Q: The target is a DUF6875 domain-containing protein from Croceicoccus: MTIQSRIPIKPAAISPFRTVREIVESDDQGKAHDALSRMACFVSRHLTSKHPDLGRPGPICPFARQGSASGGIRFADCSAGRGEEAQIGEIMARVRSDFLAWGEGSGIPHVLRAYVVTFSALEGAEDAAMIERVQKQLKPDYVESGLMIGQFFPGCEEGGIRNPGFRPLNAPVISLAVRYMTLPDAPFMLGDPRFRAAFIAHHGPDGERELAQLQNSRREEAG

The starting binder is a nanobody: QVQLVESGGGLVQAGGSLRLSCAASLFSVSFFDMGWYRQAPGKQRELVAAIYMTGGTEYGDSVKGRFTISRGNAKNTVYLQMNSLSVEDTAVYYCARGNYAFLFFGFSDDITYWGQGTQVTVSS

Predicted structure:
Amino acid sequence: MTIQSRIPIKPAAISPFRTVREIVESDDQGKAHDALSRMACFVSRHLTSKHPDLGRPGPICPFARQGSASGGIRFADCSAGRGEEAQIGEIMARVRSDFLAWGEGSGIPHVLRAYVVTFSALEGAEDAAMIERVQKQLKPDYVESGLMIGQFFPGCEEGGIRNPGFRPLNAPVISLAVRYMTLPDAPFMLGDPRFRAAFIAHHGPDGERELAQLQNSRREEAG
Amino acid sequence: QVQLVESGGGLVQAGGSLRLSCAASLFSVSFFDMGWYRQAPGKQRELVAAIYMTGGTEYGDSVKGRFTISRGNAKNTVYLQMNSLSVEDTAVYYCARGNYAFLFFGFSDDITYWGQGTQVTVSS
Repeated sequence: MTIQSRIPIKPAAISPFRTVREIVESDDQGKAHDALSRMACFVSRHLTSKHPDLGRPGPICPFARQGSASGGIRFADCSAGRGEEAQIGEIMARVRSDFLAWGEGSGIPHVLRAYVVTFSALEGAEDAAMIERVQKQLKPDYVESGLMIGQFFPGCEEGGIRNPGFRPLNAPVISLAVRYMTLPDAPFMLGDPRFRAAFIAHHGPDGERELAQLQNSRREEAG
Repeated sequence: QVQLVESGGGLVQAGGSLRLSCAASLFSVSFFDMGWYRQAPGKQRELVAAIYMTGGTEYGDSVKGRFTISRGNAKNTVYLQMNSLSVEDTAVYYCARGNYAFLFFGFSDDITYWGQGTQVTVSS
């Protein structure tokens, strides 16, 4: 058997973005649909529910409740496999442009919009680490455009320091999520002058004030 | 420094109404999640009502249909309209602002700023 007799690797692709309802009502089958179904259920049922380890009343993610109900949260599967970081980066650059263009005709308020991209071909800690690297590489362009990009994956332990038994990013599928940047995002901007500049450019004096308040709080607690 | 100042508490007869106000300084109430909590003597602090940055609301089960949370952006103030009050509503009421986003979608320990509280006492 020669190397040329192997099945050629197809270019990575991304499926159309669909609402929770469209995914649930679909007759589609296969690995990509299974990933979409599990992640749509996670967002629309788990994140919209109360949780005993949350440490407060109300849903895990209030955004997910209203975003799902309005049809503002939409899902697509990217077919990229292990070692295809560059292709994922190119696809997510187009997702950024599509997200910015999508909202002009929808009637859905910006604050209720999100894209979730599942990676049905990815699994395990090594692939999650690859997606984390891609997310970090993408973040500057997203933030400059007034967007945030974040990640979900099975076994994610982030966010549980004050509630060590609670893992809000522990999702069933390795995923990237995209939404508009908001004033509460100020802490994510402190570590990079480019992010602070973009935050101020998009939020004006309100953004400057929130960044300054965070710096003062850290100084007072440290002193 | 962020400050939340509650007012409008007091003594009221059962079946009566009160309107609580929470004036905020150094941030806009429209860009953060805001809430009212209460604590009766010997009980844990509990959510009464929340209004999210997204515009959605949440109410504790015991106050649904009787209480309404709203925002007055011109006065940078959050309100709690309390109708059909009963003795069980007697508590100190606290205004609260949700924290900065800790995670991409905001989770646990979402309350970082509290007001001083205002007493509501419902007599029978």

Where do they meet?

A: With each chain numbered sequentially, CDR1 lies against target L183, P184 and E210. CDR2 meets the loop and helix from target G58 to Q66, and CDR3 extends phenylalanines toward strands bearing target F152, A177 and R179. All structures and effects on binding described here come from computation, not experiment.

Q: What does the binder mutation E58N do?

A: It is predicted to be deleterious. In CDR2, E58 forms a salt bridge with target R65, whereas uncharged asparagine only grazes target P57 and G58. Losing the charge pair probably explains the cost.

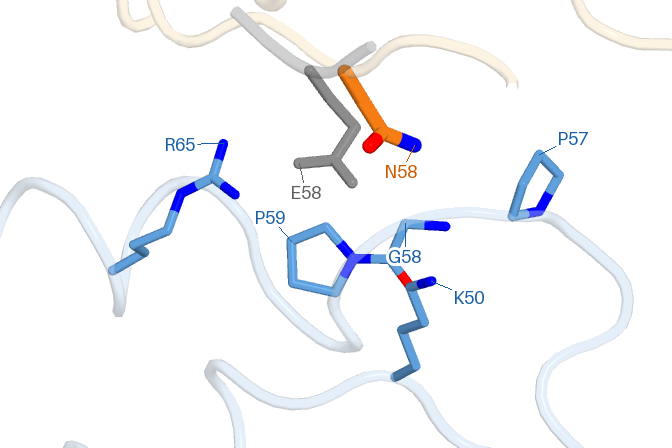
E58N near target G58 and R65, with the old side chain gray, the new one orange and target residues blue. These views use one predicted model apiece and draw its polar contacts as dashes; the description keeps to bonds found in a majority of the models.

Q: And Y52I, also in CDR2?

A: The prediction is deleterious. Isoleucine keeps tyrosine's contact with target P62 and adds target F63, so the contacts do not explain the result.

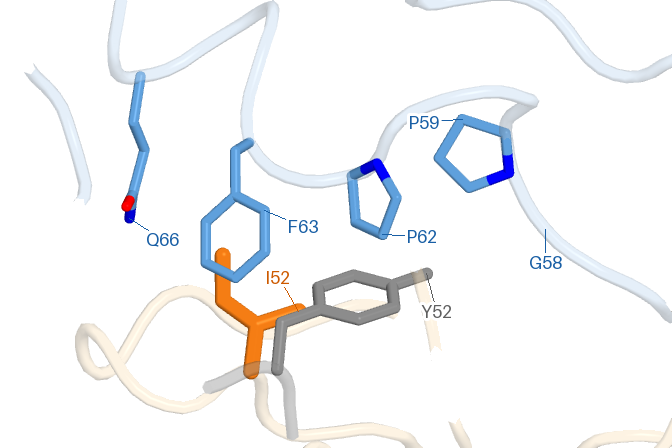
Y52I beside target P62 and F63.

Q: How does F31M fare in CDR1?

A: It is predicted to be neutral, leaving the parent sequence unchanged. Both side chains rest against target L183, which apparently needs no aromatic partner here.

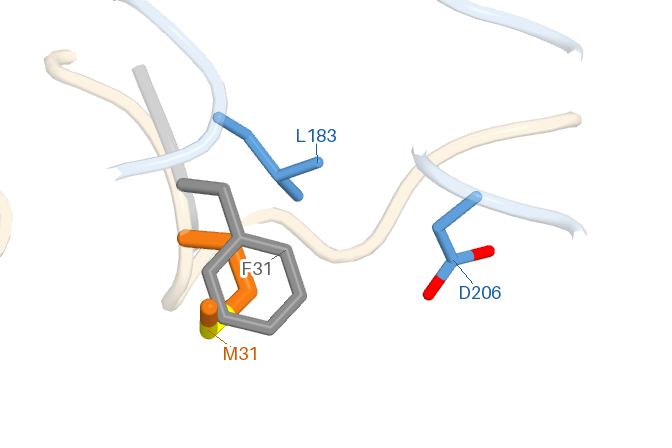
F31M with target L183 and D206.

Q: What about E58D?

A: This is predicted to be beneficial and enters the parent sequence. Aspartate keeps the salt bridge to target R65 with a shorter side chain. Elsewhere, binder D61 pairs with target K50 and the Y100 backbone hydrogen-bonds to target R56, although D109 leaves target R162. The shorter acid may let the binder settle differently against this positively charged patch.

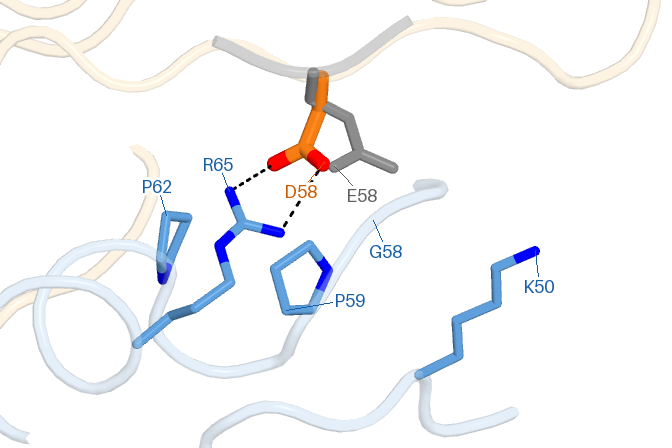
E58D near target K50, G58 and R65.

Q: What happens with G56S+F104Y?

A: The pair is predicted to be strongly deleterious. In the current parent sequence, F104 of CDR3 nestles against target V116, F152 and A177, with a backbone hydrogen bond to target Q151. Tyrosine holds no stable contact, perhaps because its hydroxyl suits that nonpolar surface poorly. Position 56 in CDR2 skims the target either way, but could share the blame.

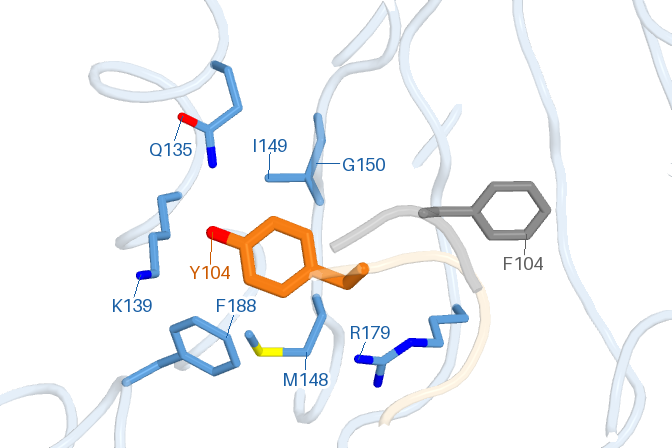
F104Y with target M148, G150 and R179.

Q: And Y52F+D110E?

A: A deleterious effect is predicted. Phenylalanine still meets target P62, and the longer E110 in CDR3 gains a salt bridge to target R162. However, D58 loses its bridge to target R65, and Y100 its hydrogen bond to target R56. Those losses may outweigh the gain.

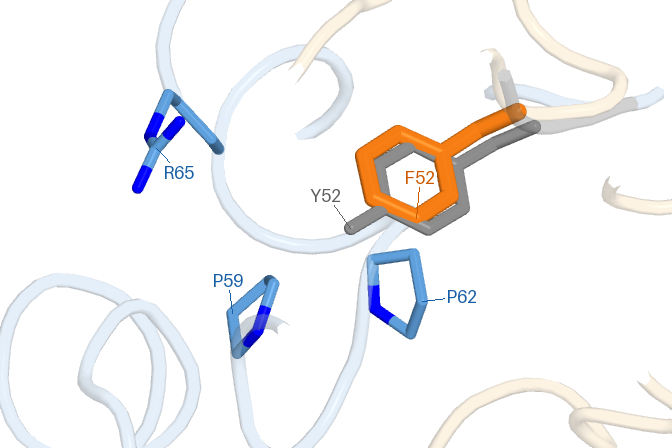
Y52F near target P59, P62 and R65.

Q: Does F105M matter in CDR3?

A: It is predicted to be neutral and is not kept. Methionine takes over the ring's contact with target F188, suggesting that another large hydrophobic side chain can serve.

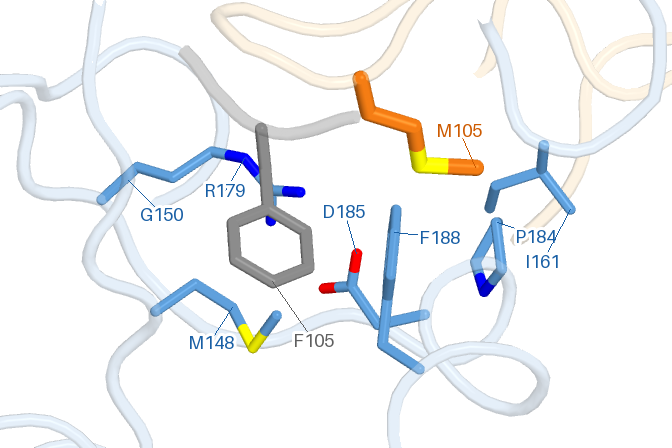
F105M among target M148, R179 and F188.

Q: What of F31N+Y100I+F107I+S108A?

A: Together they are predicted to be neutral, so the parent sequence stands. N31 still meets target L183. In CDR3, I100 retains the backbone hydrogen bond to target R56, A108 stays against target F188, and I107 keeps target P168 while losing I161. Most of these contacts survive quite different side chains.

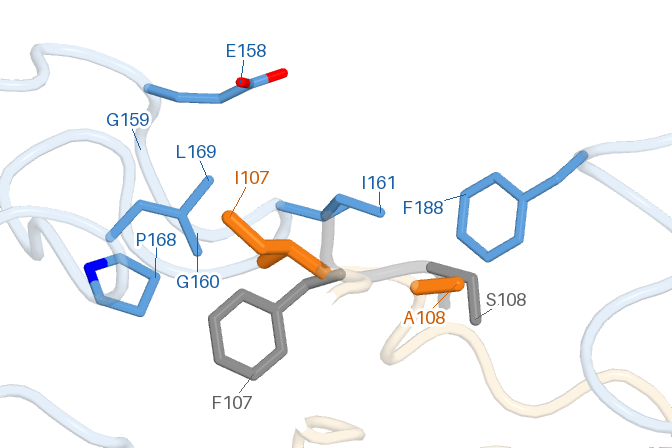
F107I+S108A near target I161, P168 and F188.

Q: How does the trial of T57W+Y100F+F107I+D110E turn out?

A: It is predicted to be beneficial, and all four mutations are carried forward. In CDR2, T57 only brushes target R65, whereas W57 hydrogen-bonds to it through the backbone. F100 preserves the contacts with target R56, I107 engages target I161 more loosely than phenylalanine does, and E110 remains marginal. The new hydrogen bond is a plausible contributor, but this trial isolates no single mutation.

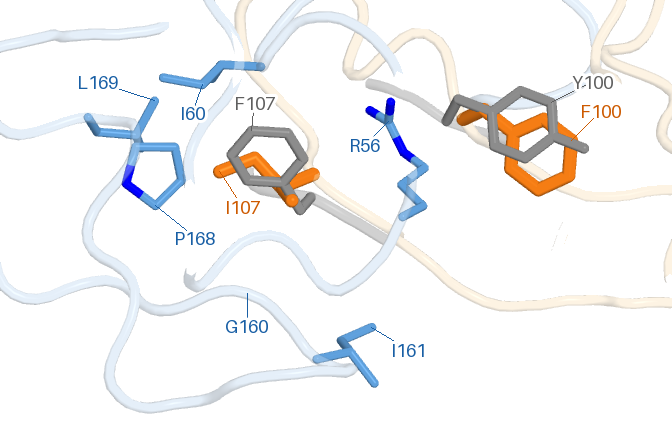
Y100F+F107I with target R56, I161 and P168.

Q: And D58P+N99W?

A: The prediction is strongly deleterious. Tryptophan in CDR3 turns a glancing contact with target P184 into packing against it and target F188. Proline, though, cannot pair with target R65, and both the W57 hydrogen bond and the D61 bridge to target K50 disappear. Removing the acid and constraining the backbone could account for this, although W99 may contribute.

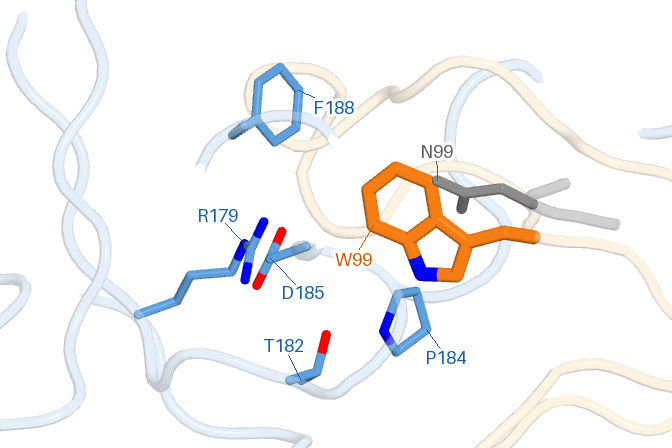
N99W near target P184 and F188.

Q: What does reverting with E110D do?

A: Its predicted effect is neutral, and E110 stays. Either acid makes only fleeting contact around target I161, which suggests that D110E is not essential to the earlier gain.

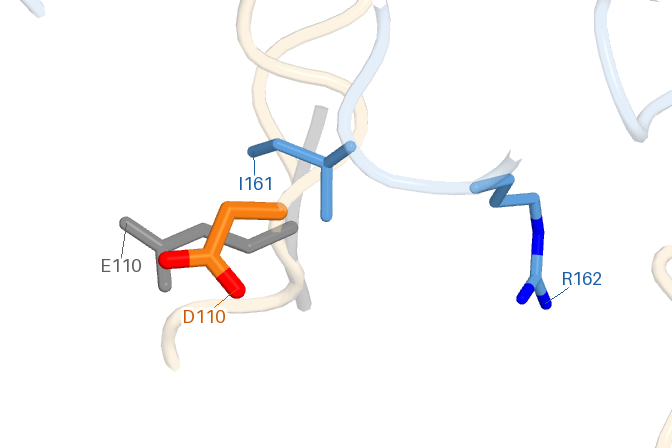
E110D beside target I161 and R162.

Q: What about F32Y+Y52V+T54L+F105D?

A: This set is predicted to be strongly deleterious, and the variant cannot be placed reliably on the target. In the parent sequence, F32 contacts target L183, P184 and E210, Y52 meets target P62, and T54 meets target F63 and L112. F105 lies against a largely nonpolar patch including target M148, I149 and A177. Burying aspartate there would probably be costly, but any of the four could be responsible.

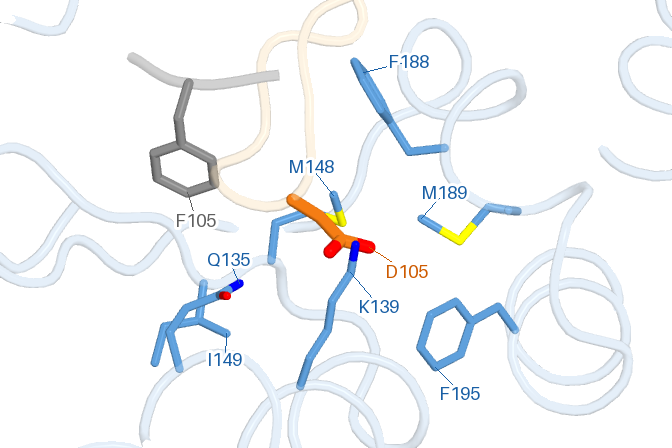
F105D laid onto the earlier design's pose, near target M148, I149 and F188.

Q: How about L26G+I107G?

A: The pair is predicted to be neutral and is not adopted. In CDR1, position 26 trades packing against target R209 for a backbone hydrogen bond to target Q213, while position 107 is only lightly engaged before and after. The binder shifts, and gains and losses across CDR3 may cancel.

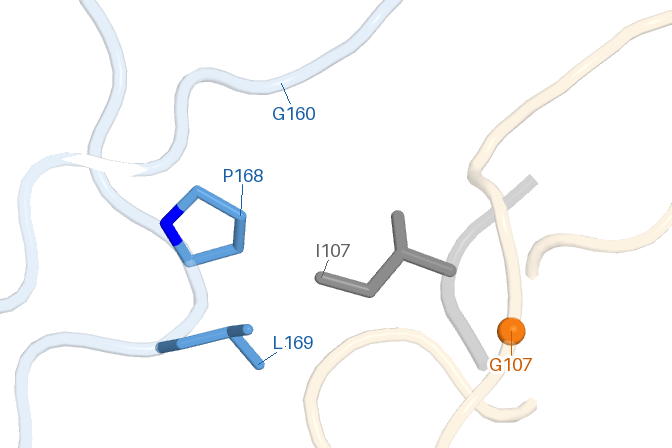
I107G with target G160, P168 and L169.

Q: And F102M in CDR3?

A: This too is predicted to be neutral, so F102 remains. The ring only grazes target C61, whereas methionine lies against target F63 and R179. Added contact need not improve predicted binding.

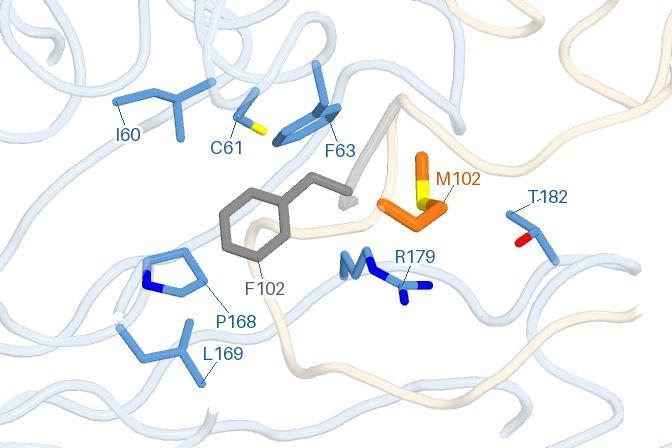
F102M near target C61, F63 and R179.

Q: What follows from Y52Q+G56E+R97M+L103F?

A: A strongly deleterious effect is predicted, with a pose too uncertain to read new contacts from. Methionine cannot reproduce the salt bridge from R97 in CDR3 to target E210. The other mutations alter Y52 against target P62, G56 near target Q66, and L103 against target F63. Their effects cannot be separated.

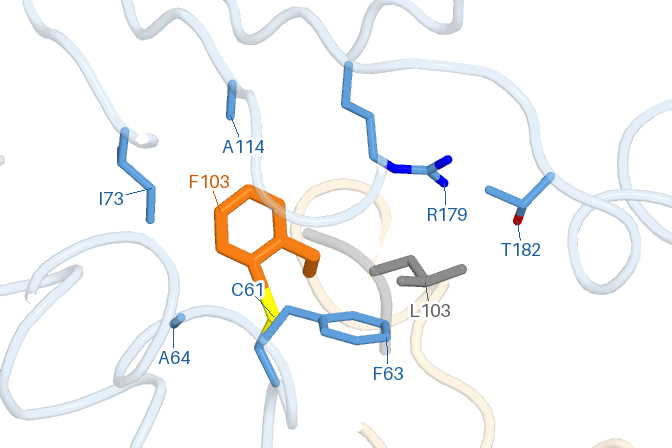
L103F among target C61, F63 and A114.

Q: What does Y52L do by itself?

A: It is predicted to be strongly deleterious. Leucine still touches target P62, but D58 loses its salt bridge to target R65. Since isoleucine also fares poorly without that loss, tyrosine may offer a shape or polarity that aliphatic side chains lack.

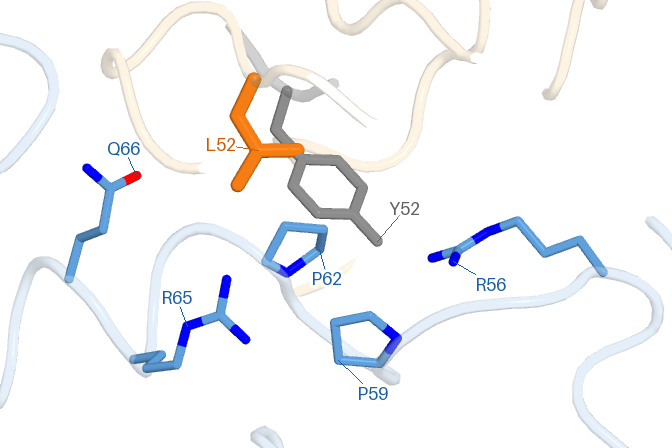
Y52L beside target P62 and R65.

Q: And G98I+S108V, both in CDR3?

A: They are predicted to be beneficial and join the parent sequence. Position 98 has no lasting target contact as either residue. S108 skims target I161, and valine also brushes target G160, R162 and P168. Nearby, F100 gains contact with target P62, A101 with target C61, and F102 with target V111, although the D61 bridge and F105's contact with target A177 are lost. The branched side chains may reshape the loop, but neither can be credited alone.

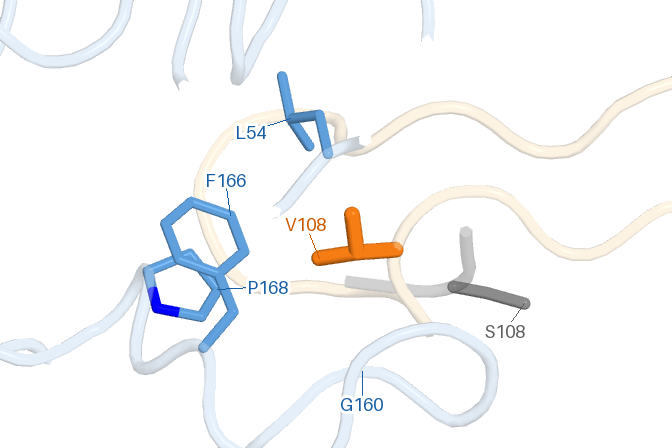
S108V near target G160 and P168, with the old binder laid onto the new pose.

Q: Which design ranks best overall?

A: The one carrying T57W+E58D+G98I+Y100F+F107I+S108V+D110E: QVQLVESGGGLVQAGGSLRLSCAASLFSVSFFDMGWYRQAPGKQRELVAAIYMTGGWDYGDSVKGRFTISRGNAKNTVYLQMNSLSVEDTAVYYCARINFAFLFFGIVDEITYWGQGTQVTVSS

It is predicted to bind far better than the start, with a confidently modelled interface.

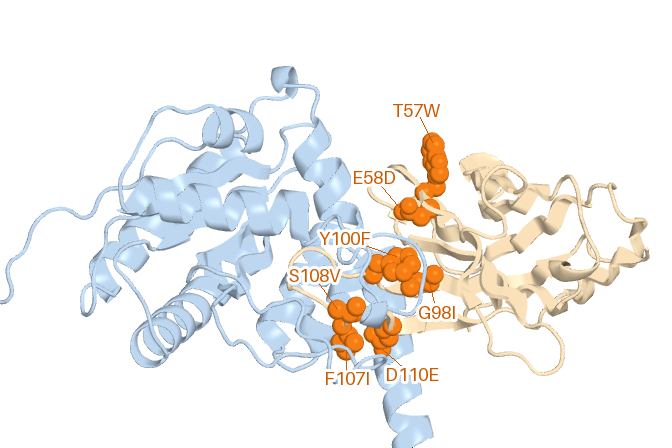
The final complex, with the target pale blue, the binder pale orange and side chains that differ from the start as orange spheres.

Q: So what does this target want from a binder?

A: The predictions favor an acid at binder position 58, preferably aspartate, facing target R65, and tyrosine at 52 against target P62. They also favor a hydrophobic CDR3 stretch from 102 to 105 over target F63, F152, A177 and F188, although its exact contacts vary between models. F32 against target L183 and P184, T54 against target F63, and R97 paired with target E210 look worth preserving, but are changed only in combinations. Likewise, W57, F100, I98 and V108 are favored only as parts of groups.

Binder positions 26, 31, 107 and 110 appear tolerant, and methionine serves at 102 or 105. The predictions argue against removing the charge at 58 or replacing Y52 and, less certainly, against adding polar groups at 104 or 105 or a side chain at G56.